The starting design is a nanobody modelled against a DinB-like domain-containing protein, with all three CDR loops resting on a patch of helices and loops.

Target: MEKKAMLKEMEETMTGWTEVLSSFNQEQLNMVPFEGSWTAGQIAKHLIMANFGFLEVLNGTEGETDRPADQKVARIKSDFLDFTTKMQSPDFILPKAIDYDKGILVSNIEELRGKLTEVILSSDLTKTCLAFEMPVYGYFTRWEAIYFVIYHSQRHLNQLKNIAKN

Starting design: EVQLVESGGGLVQPGRSLTLSCAASGFTSVDDVMGWYRQAPGKQRELVAAILMRSTDYIDSVRGRFTISRDNAKNSIYLQMNSLRPEDTALYYCARNVPNYGIHLWRVYWGQGTQVTVSS

Here is the predicted structure of the unmutated complex.
């Protein structure tokens, strides 16, 4: 297992996020781009909240692993990077549909990048994260949870890019 | 807030089929984990089936008999229950895992449940 490749993929993902977000002005960030869609601000806030939640899991209780530490990565990747699955149901989102500030969102993503970098470099990625059991996947190792964050972020980056083109 | 409404339960004979439905309202996302849990009288609530994107998982006792599916357009999941047995008798709950506000924890939303009774 290669921390260098993981770190590169994480950094490229988060850089892609900040680059695409920076291409929106404040009005575009907070505008519903088409019927049935989240605003770019809502997508960014959802990502930030979800990924900071995973940082708590990554820094939480750990246990020994009795399987290959990367066993679930390929399944996670296949699930999240299949863009043929259509998103259709914009509803009331937590967080609220308010005017988000681009600078704050970009700053939060850069904070996320820094904290993920710290976990990747300083932790035993082969240990199992016991703070959360995700239905379908079960318990993740740190390795798998970090790739979950990466692929989840890449899926929403694709969504954000589609909004930016329109 | 997310609300989950189950339907489709009932009384059926062993060997028959039922389809459970769960409609979600409020906040939804295809990247949330949704699933069905059940609780038999005097037992702990147990996971039956779960779905995230296209990946599914099942408890061993229902594998091959039950199928979970998702309709993103209707914000709904389904549980097709074939070859029902008396031990499948339980209150069936829909559940959804979502990120939580503020403190970065995952939150589980539960429906009220729909009763399935398998009896001759």
């Amino acid at each position: 297992m290669e921390k260098k490749a993981m770190l590169k993929e994480m950094e490229e993902t988060m850089t892609g996020w900040t680059e695409v977000l920076s291409s929106f002005n404040q009005e575009q960030l907070n505008m519903v781009p088409f019927e049935g869609s989240w605003t770019a601000g809502q997508i960014a806030k959802h990502l930030i909240m979800a990924n900071f939640g995973f940082l708590e899991v990554l820094n939480g209780t750990e246990g020994e692993t009795d399987r290959p530490a990367d066993q679930k990565v390929a399944r996670i990747k296949s699930d999240f990077l299949d863009f043929t699955t259509k998103m259709q149901s914009p509803d009331f989102i937590l967080p609220k549909a308010i005017d988000y500030d681009k600078g704050i969102l970009v700053s939060n993503i850069e904070e996320l990048r820094g904290k993920l970098t710290e976990v990747i470099l300083s932790s035993d990625l082969t240990k199992t994260c016991l703070a959360f059991e995700m239905p379908v996947y079960g318990y993740f190792t740190r390795w798998e949870a970090i790739y979950f964050v990466i692929y989840h972020s890449q899926r929403h980056l694709n969504q954000l890019k589609n909004i930016a083109k329109n | 807030e997310v609300q989950l409404v189950e339907s489709g339960g009932g009384l059926v004979q062993p060997g028959r089929s039922l389809t459970l439905s769960c409609a979600a309202s409020g906040f939804t996302s295809v990247d949330d984990v949704m699933g069905w849990y059940r609780q038999a009288p005097g037992k702990q609530r147990e996971l039956v089936a779960a779905i995230l994107m296209r990946s599914t998982d099942y408890i061993d006792s229902v594998r091959g008999r039950f199928t979970i599916s998702r309709d993103n357009a209707k914000n709904s999941i389904y549980l097709q229950m074939n070859s029902l047995r008396p031990e499948d008798t339980a209150l069936y709950y829909c559940a959804r895992n979502v990120p939580n506000y503020g403190i970065h924890l995952w939150r589980v939303y539960w429906g009220q449940g729909t009763q399935v009774t398998v009896s001759s």

Residues are numbered sequentially along each chain, not by an antibody scheme. In the binder's CDR1, Asp31 hydrogen-bonds to target His46, His152 and His156. CDR2 lies against target Arg75, Asp79, Phe80, Asp82 and Val136, while CDR3 reaches target Met49, Phe132 and Met134. All structures and binding effects here are computed estimates that experiments would have to confirm. Each trial alters the best design so far and is compared with it.

Would one anticipate the T56P+L105F variant to bind less well than the starting design?

Prediction: Yes, weaker binding is anticipated. Binder Thr56 makes a backbone hydrogen bond to target Arg75, and binder Leu105 only grazes target Gly53. The variant has no reliable pose. Proline may distort the CDR2 backbone, but either substitution could be responsible.

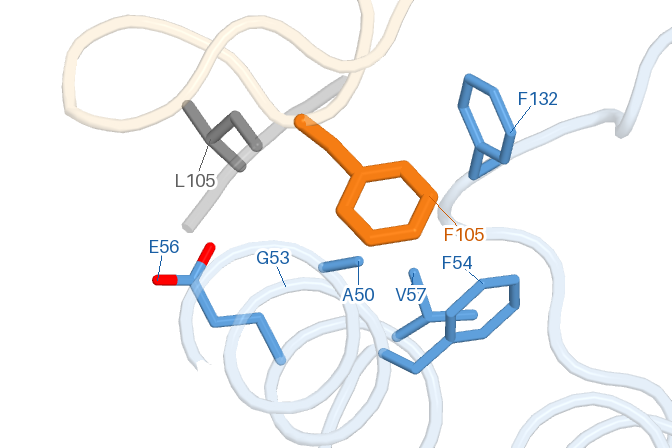
L105F beside target Gly53, Phe54, Val57 and Phe132, with the old side chain gray, the new one orange and target residues blue. Here and below, any dashes link polar atoms that lie close in one sampled model; the text goes by what most predictions agree on, which may be fewer bonds.

Could H104M+W106A weaken the interaction with the target?

Prediction: Yes, it likely weakens it. In CDR3, His104 has no lasting contact, whereas Trp106 rests against target Phe132 and Met134. The variant cannot be placed with confidence. Losing a large ring from a hydrophobic patch is a plausible cause, though the two effects are not separated.

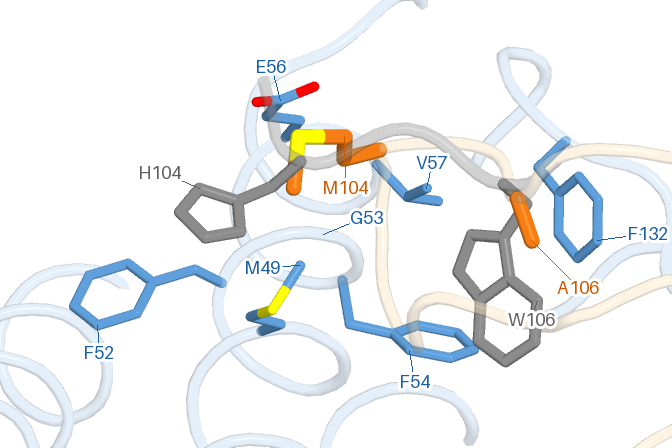
H104M+W106A laid onto the earlier pose, near target Met49, Phe54, Val57 and Phe132.

True or false: T28N+D31G strengthens binding to the target.

Prediction: False; modelled binding gets weaker. Binder Thr28 just brushes target Ser89, but binder Asp31 bonds to three target histidines. No dependable pose emerges. Glycine has no carboxylate to accept those hydrogen bonds, which may explain the pair's decline.

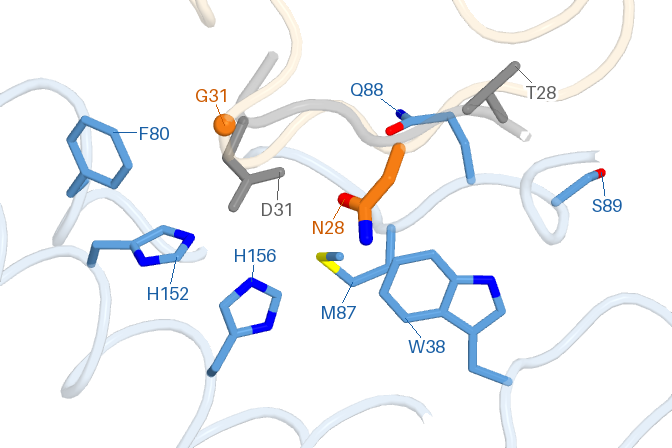
T28N+D31G with target Met87, Ser89, His152 and His156.

Briefly: S55R+D57L and binding?

Prediction: The pair is expected to impair it. In CDR2, Ser55 hydrogen-bonds to target Arg75 and Asp79, and Asp57 lies against target Val136. The new contacts are uncertain. An arginine could crowd and repel target Arg75, although the leucine may also contribute.

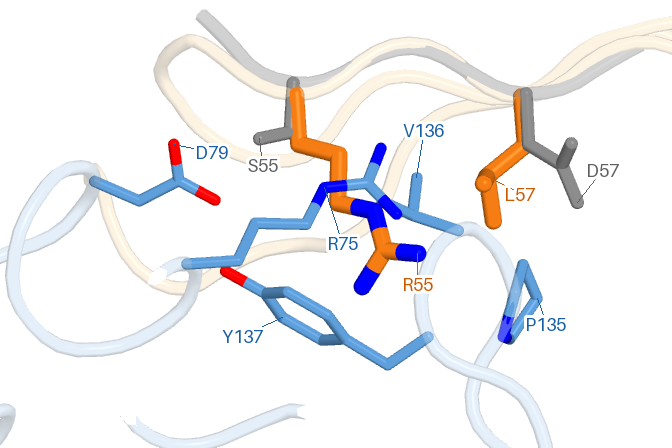
S55R+D57L laid onto the earlier pose, beside target Arg75, Asp79 and Val136.

Would one anticipate Y101P to bind less well than the best design so far?

Prediction: No, comparable binding is anticipated. Proline touches target Met49 just as binder Tyr101 does, suggesting that the tyrosine's ring and hydroxyl add little in this pose. The starting design remains the best design so far.

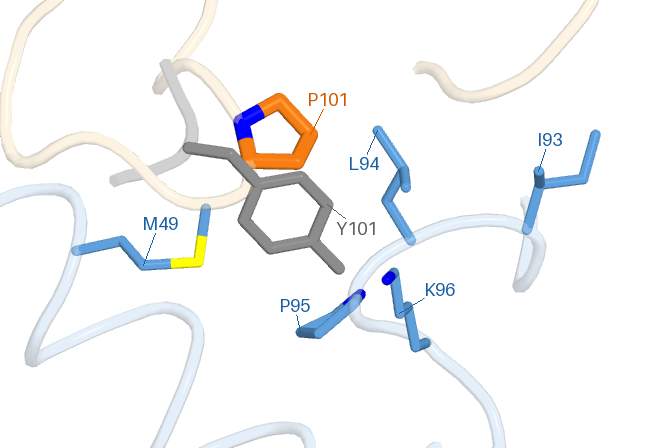
Y101P with target Met49, Ile93, Leu94 and Pro95.

Could Y101W+H104K weaken the interaction?

Prediction: Unlikely; it should strengthen it. Binder Trp101 keeps the tyrosine's contact with target Met49 and adds target His46, while binder Lys104, like the histidine, finds no steady partner. The pose shifts: binder Trp106 gains target Pro135, and binder Asp31 stops packing against target His152. The broader ring seems the likelier cause, but this trial does not isolate it. Both substitutions are carried forward.

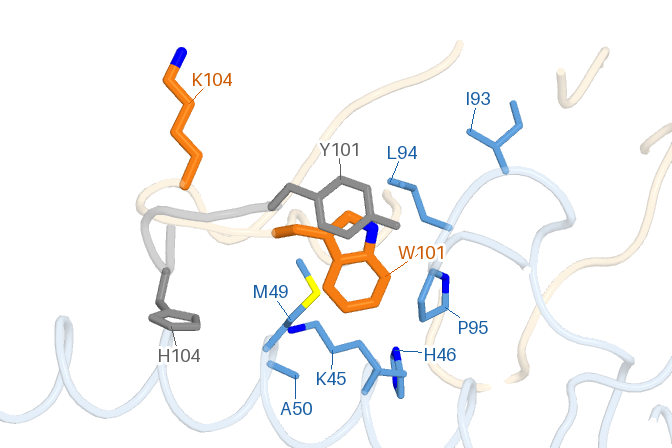
Y101W+H104K with target His46, Met49, Ala50 and Leu94.

True or false: T56L strengthens binding.

Prediction: False; computed binding gets weaker. Binder Thr56 meets target Arg75 through a backbone hydrogen bond, and the variant has no trustworthy pose. Leucine could in principle keep such a bond, so the contacts do not explain the loss.

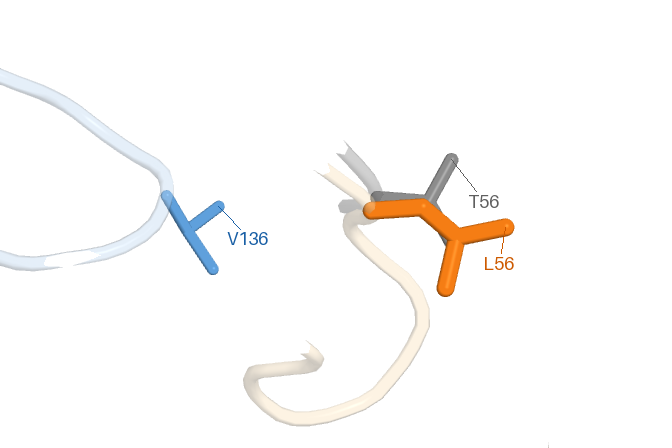
T56L beside target Val136.

Briefly: K104M and binding?

Prediction: It is expected to improve greatly. Where binder Lys104 has no stable contact, Met104 nestles against target Gly53, Phe54, Val57 and Phe132. Binder Met53 also picks up target Met87. A flexible, uncharged side chain probably suits this hydrophobic patch, where burying lysine's charge or histidine's polar ring would be costly. The earlier decline with H104M+W106A may therefore reflect the missing tryptophan or the different background. Met104 is carried forward.

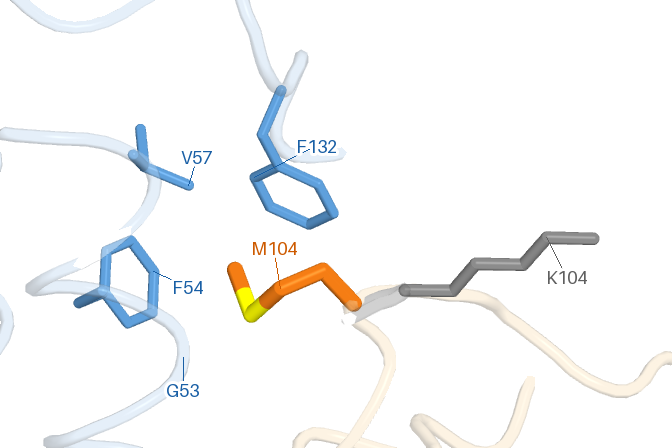
K104M with target Gly53, Phe54, Val57 and Phe132.

Would one anticipate R54G+W101P to bind less well than the best design so far?

Prediction: Yes, far weaker binding is anticipated. Binder Arg54 forms a salt bridge with target Asp82, and binder Trp101 by now lies against target Met49, Ala50, Phe54, Phe132 and Met134. The variant's placement is uncertain, but glycine cannot make the bridge and proline offers much less surface. Either loss could matter.

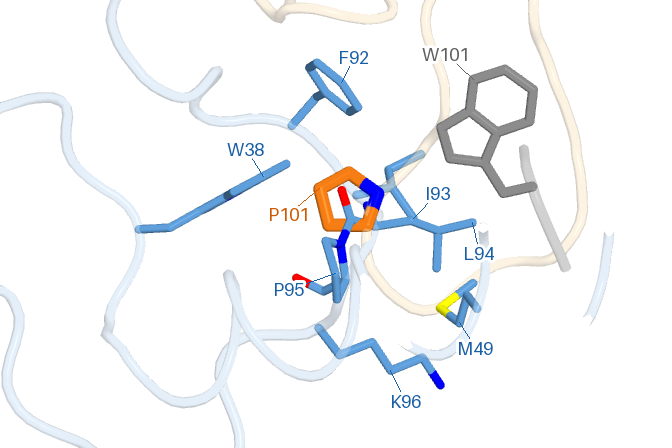
W101P laid onto the earlier pose, near target Trp38, Met49, Phe92 and Leu94.

Could S29G+W101L weaken the interaction?

Prediction: Yes, a large weakening is expected. Binder Ser29 touches target Pro90, and binder Trp101 spans the hydrophobic surface around target Phe54. No convincing pose is found. Leucine may be too small to replace the ring, and glycine may loosen CDR1; their shares are unknown.

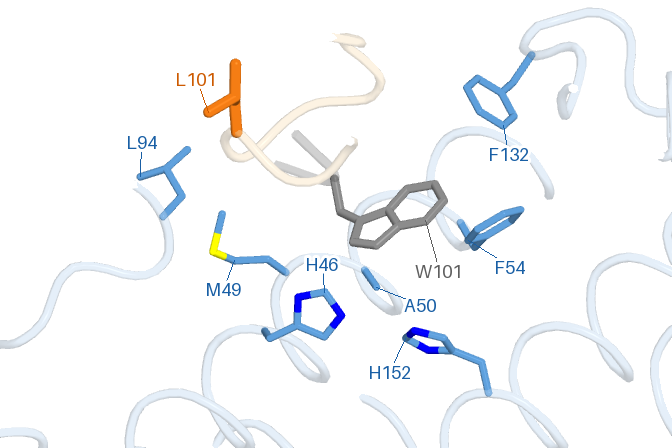
W101L laid onto the earlier pose, among target Met49, Ala50, Phe54 and Phe132.

True or false: W101Y strengthens binding.

Prediction: False; modelled binding gets much weaker. Binder Tyr101 keeps target Ala50 and Phe54 and adds His46, but loses the tryptophan's contacts with target Met49, Phe132 and Met134. This lone substitution shows that Trp101 matters in the current design, probably because its double ring reaches both the target helix and the facing loop.

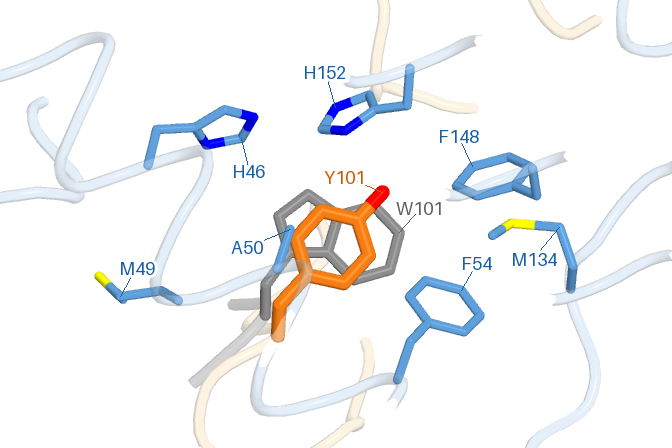
W101Y with target His46, Met49, Ala50, Phe54 and Met134.

Briefly: S55D+T56V and binding?

Prediction: A severe impairment is expected. Binder Ser55 sits against target Arg75 and hydrogen-bonds to target Asp79, while binder Thr56 now only skims target Arg75 and Val136. The new contacts cannot be assigned. Aspartate may repel target Asp79, but valine could share the blame, since T56L alone also lowers predicted binding.

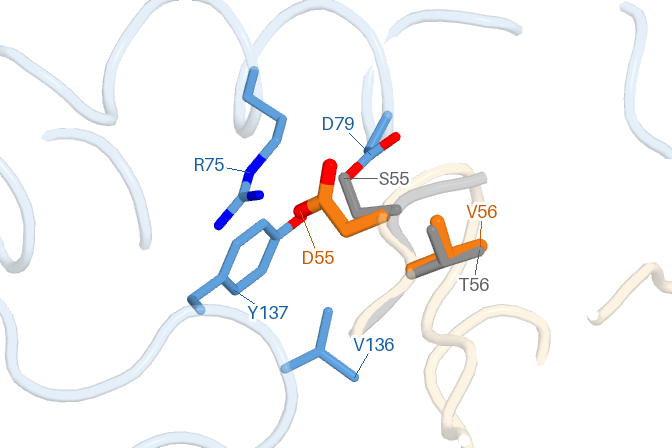
S55D+T56V laid onto the earlier pose, beside target Arg75, Asp79, Val136 and Tyr137.

Would one anticipate R54K+L105R to bind less well than the best design so far?

Prediction: No; one would anticipate better binding. Binder Lys54 preserves the arginine's packing and salt bridge with target Asp82, and adds a hydrogen bond to target Ser78 and a backbone one to target Asp79. Neither leucine nor arginine at binder position 105 holds a steady contact. This points to lysine fitting the acidic patch better, though it is not tested alone. Both substitutions are carried forward.

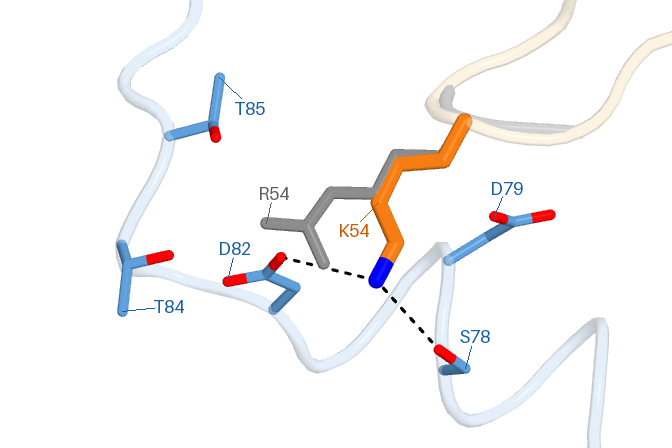
R54K with target Ser78, Asp79 and Asp82.

Could S55E+G102W weaken the interaction?

Prediction: Yes, it is expected to weaken it greatly. Binder Ser55 still bonds to target Asp79, and binder Gly102 lightly touches target Met49. The variant has no well-defined pose. Glutamate may repel the aspartate, and tryptophan may not fit where glycine lets CDR3 bend.

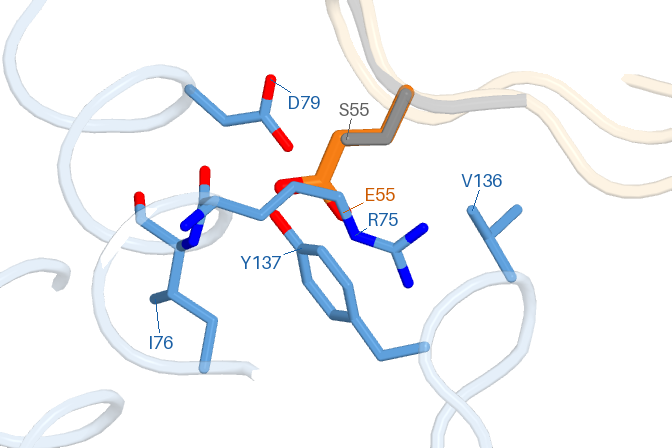
S55E from the paired variant laid onto the earlier pose, near target Arg75, Ile76 and Asp79.

True or false: S55E alone strengthens binding.

Prediction: False; computed binding gets far weaker, even with binder Gly102 intact. Again there is no reliable pose. Serine's small hydroxyl can donate a hydrogen bond to target Asp79, whereas glutamate brings bulk and a like charge. Variants with arginine or aspartate here also fare worse, consistent with a site that prefers a small, neutral donor.

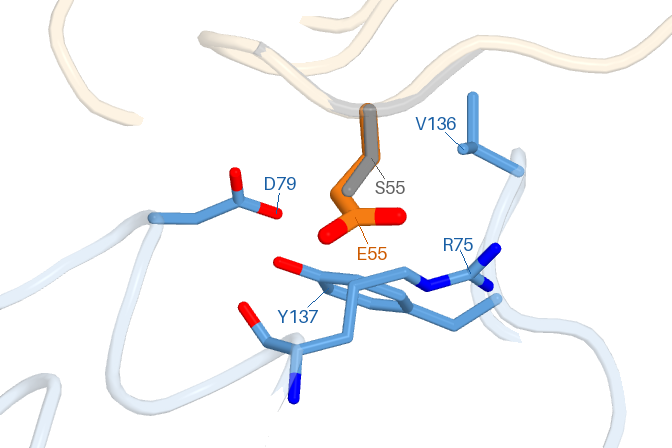
S55E laid onto the earlier pose, beside target Arg75, Asp79, Val136 and Tyr137.

Which design ranks highest overall?

It carries R54K+Y101W+H104M+L105R relative to the start and is predicted to bind far better, with a confidently modelled interface.

Final design: EVQLVESGGGLVQPGRSLTLSCAASGFTSVDDVMGWYRQAPGKQRELVAAILMKSTDYIDSVRGRFTISRDNAKNSIYLQMNSLRPEDTALYYCARNVPNWGIMRWRVYWGQGTQVTVSS

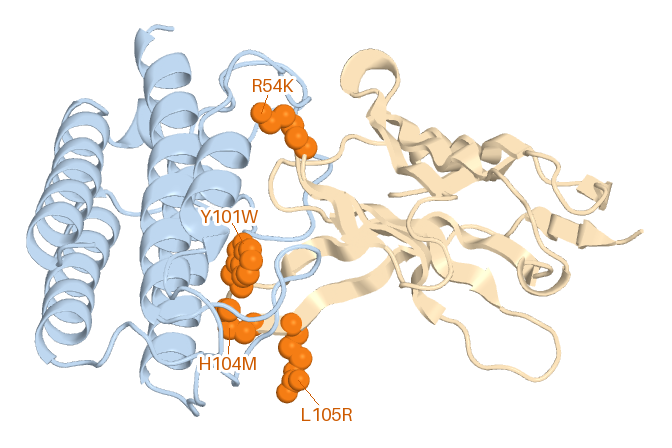
The final complex, with the target pale blue, the binder pale orange and side chains that differ from the start as orange spheres.

What does this target want from a binder?

The predictions favor large hydrophobic side chains in CDR3, set against target Met49, Phe54, Val57, Phe132 and Met134. Binder Trp101 and Met104 have the clearest support, each from a single substitution. Binder Trp106 extends that packing, though it is tested only in a pair.

Elsewhere they favor matched polar groups on the binder: a small hydroxyl at position 55 for target Asp79 and, on evidence from paired substitutions, lysine at 54 for target Asp82 and aspartate at 31 for the target histidines. Binder Arg105 has no evident role at the interface.

They disfavor shrinking binder Trp101 or Trp106, putting lysine in place of Met104, replacing Thr56 with leucine, and introducing a charged side chain, especially glutamate, at position 55.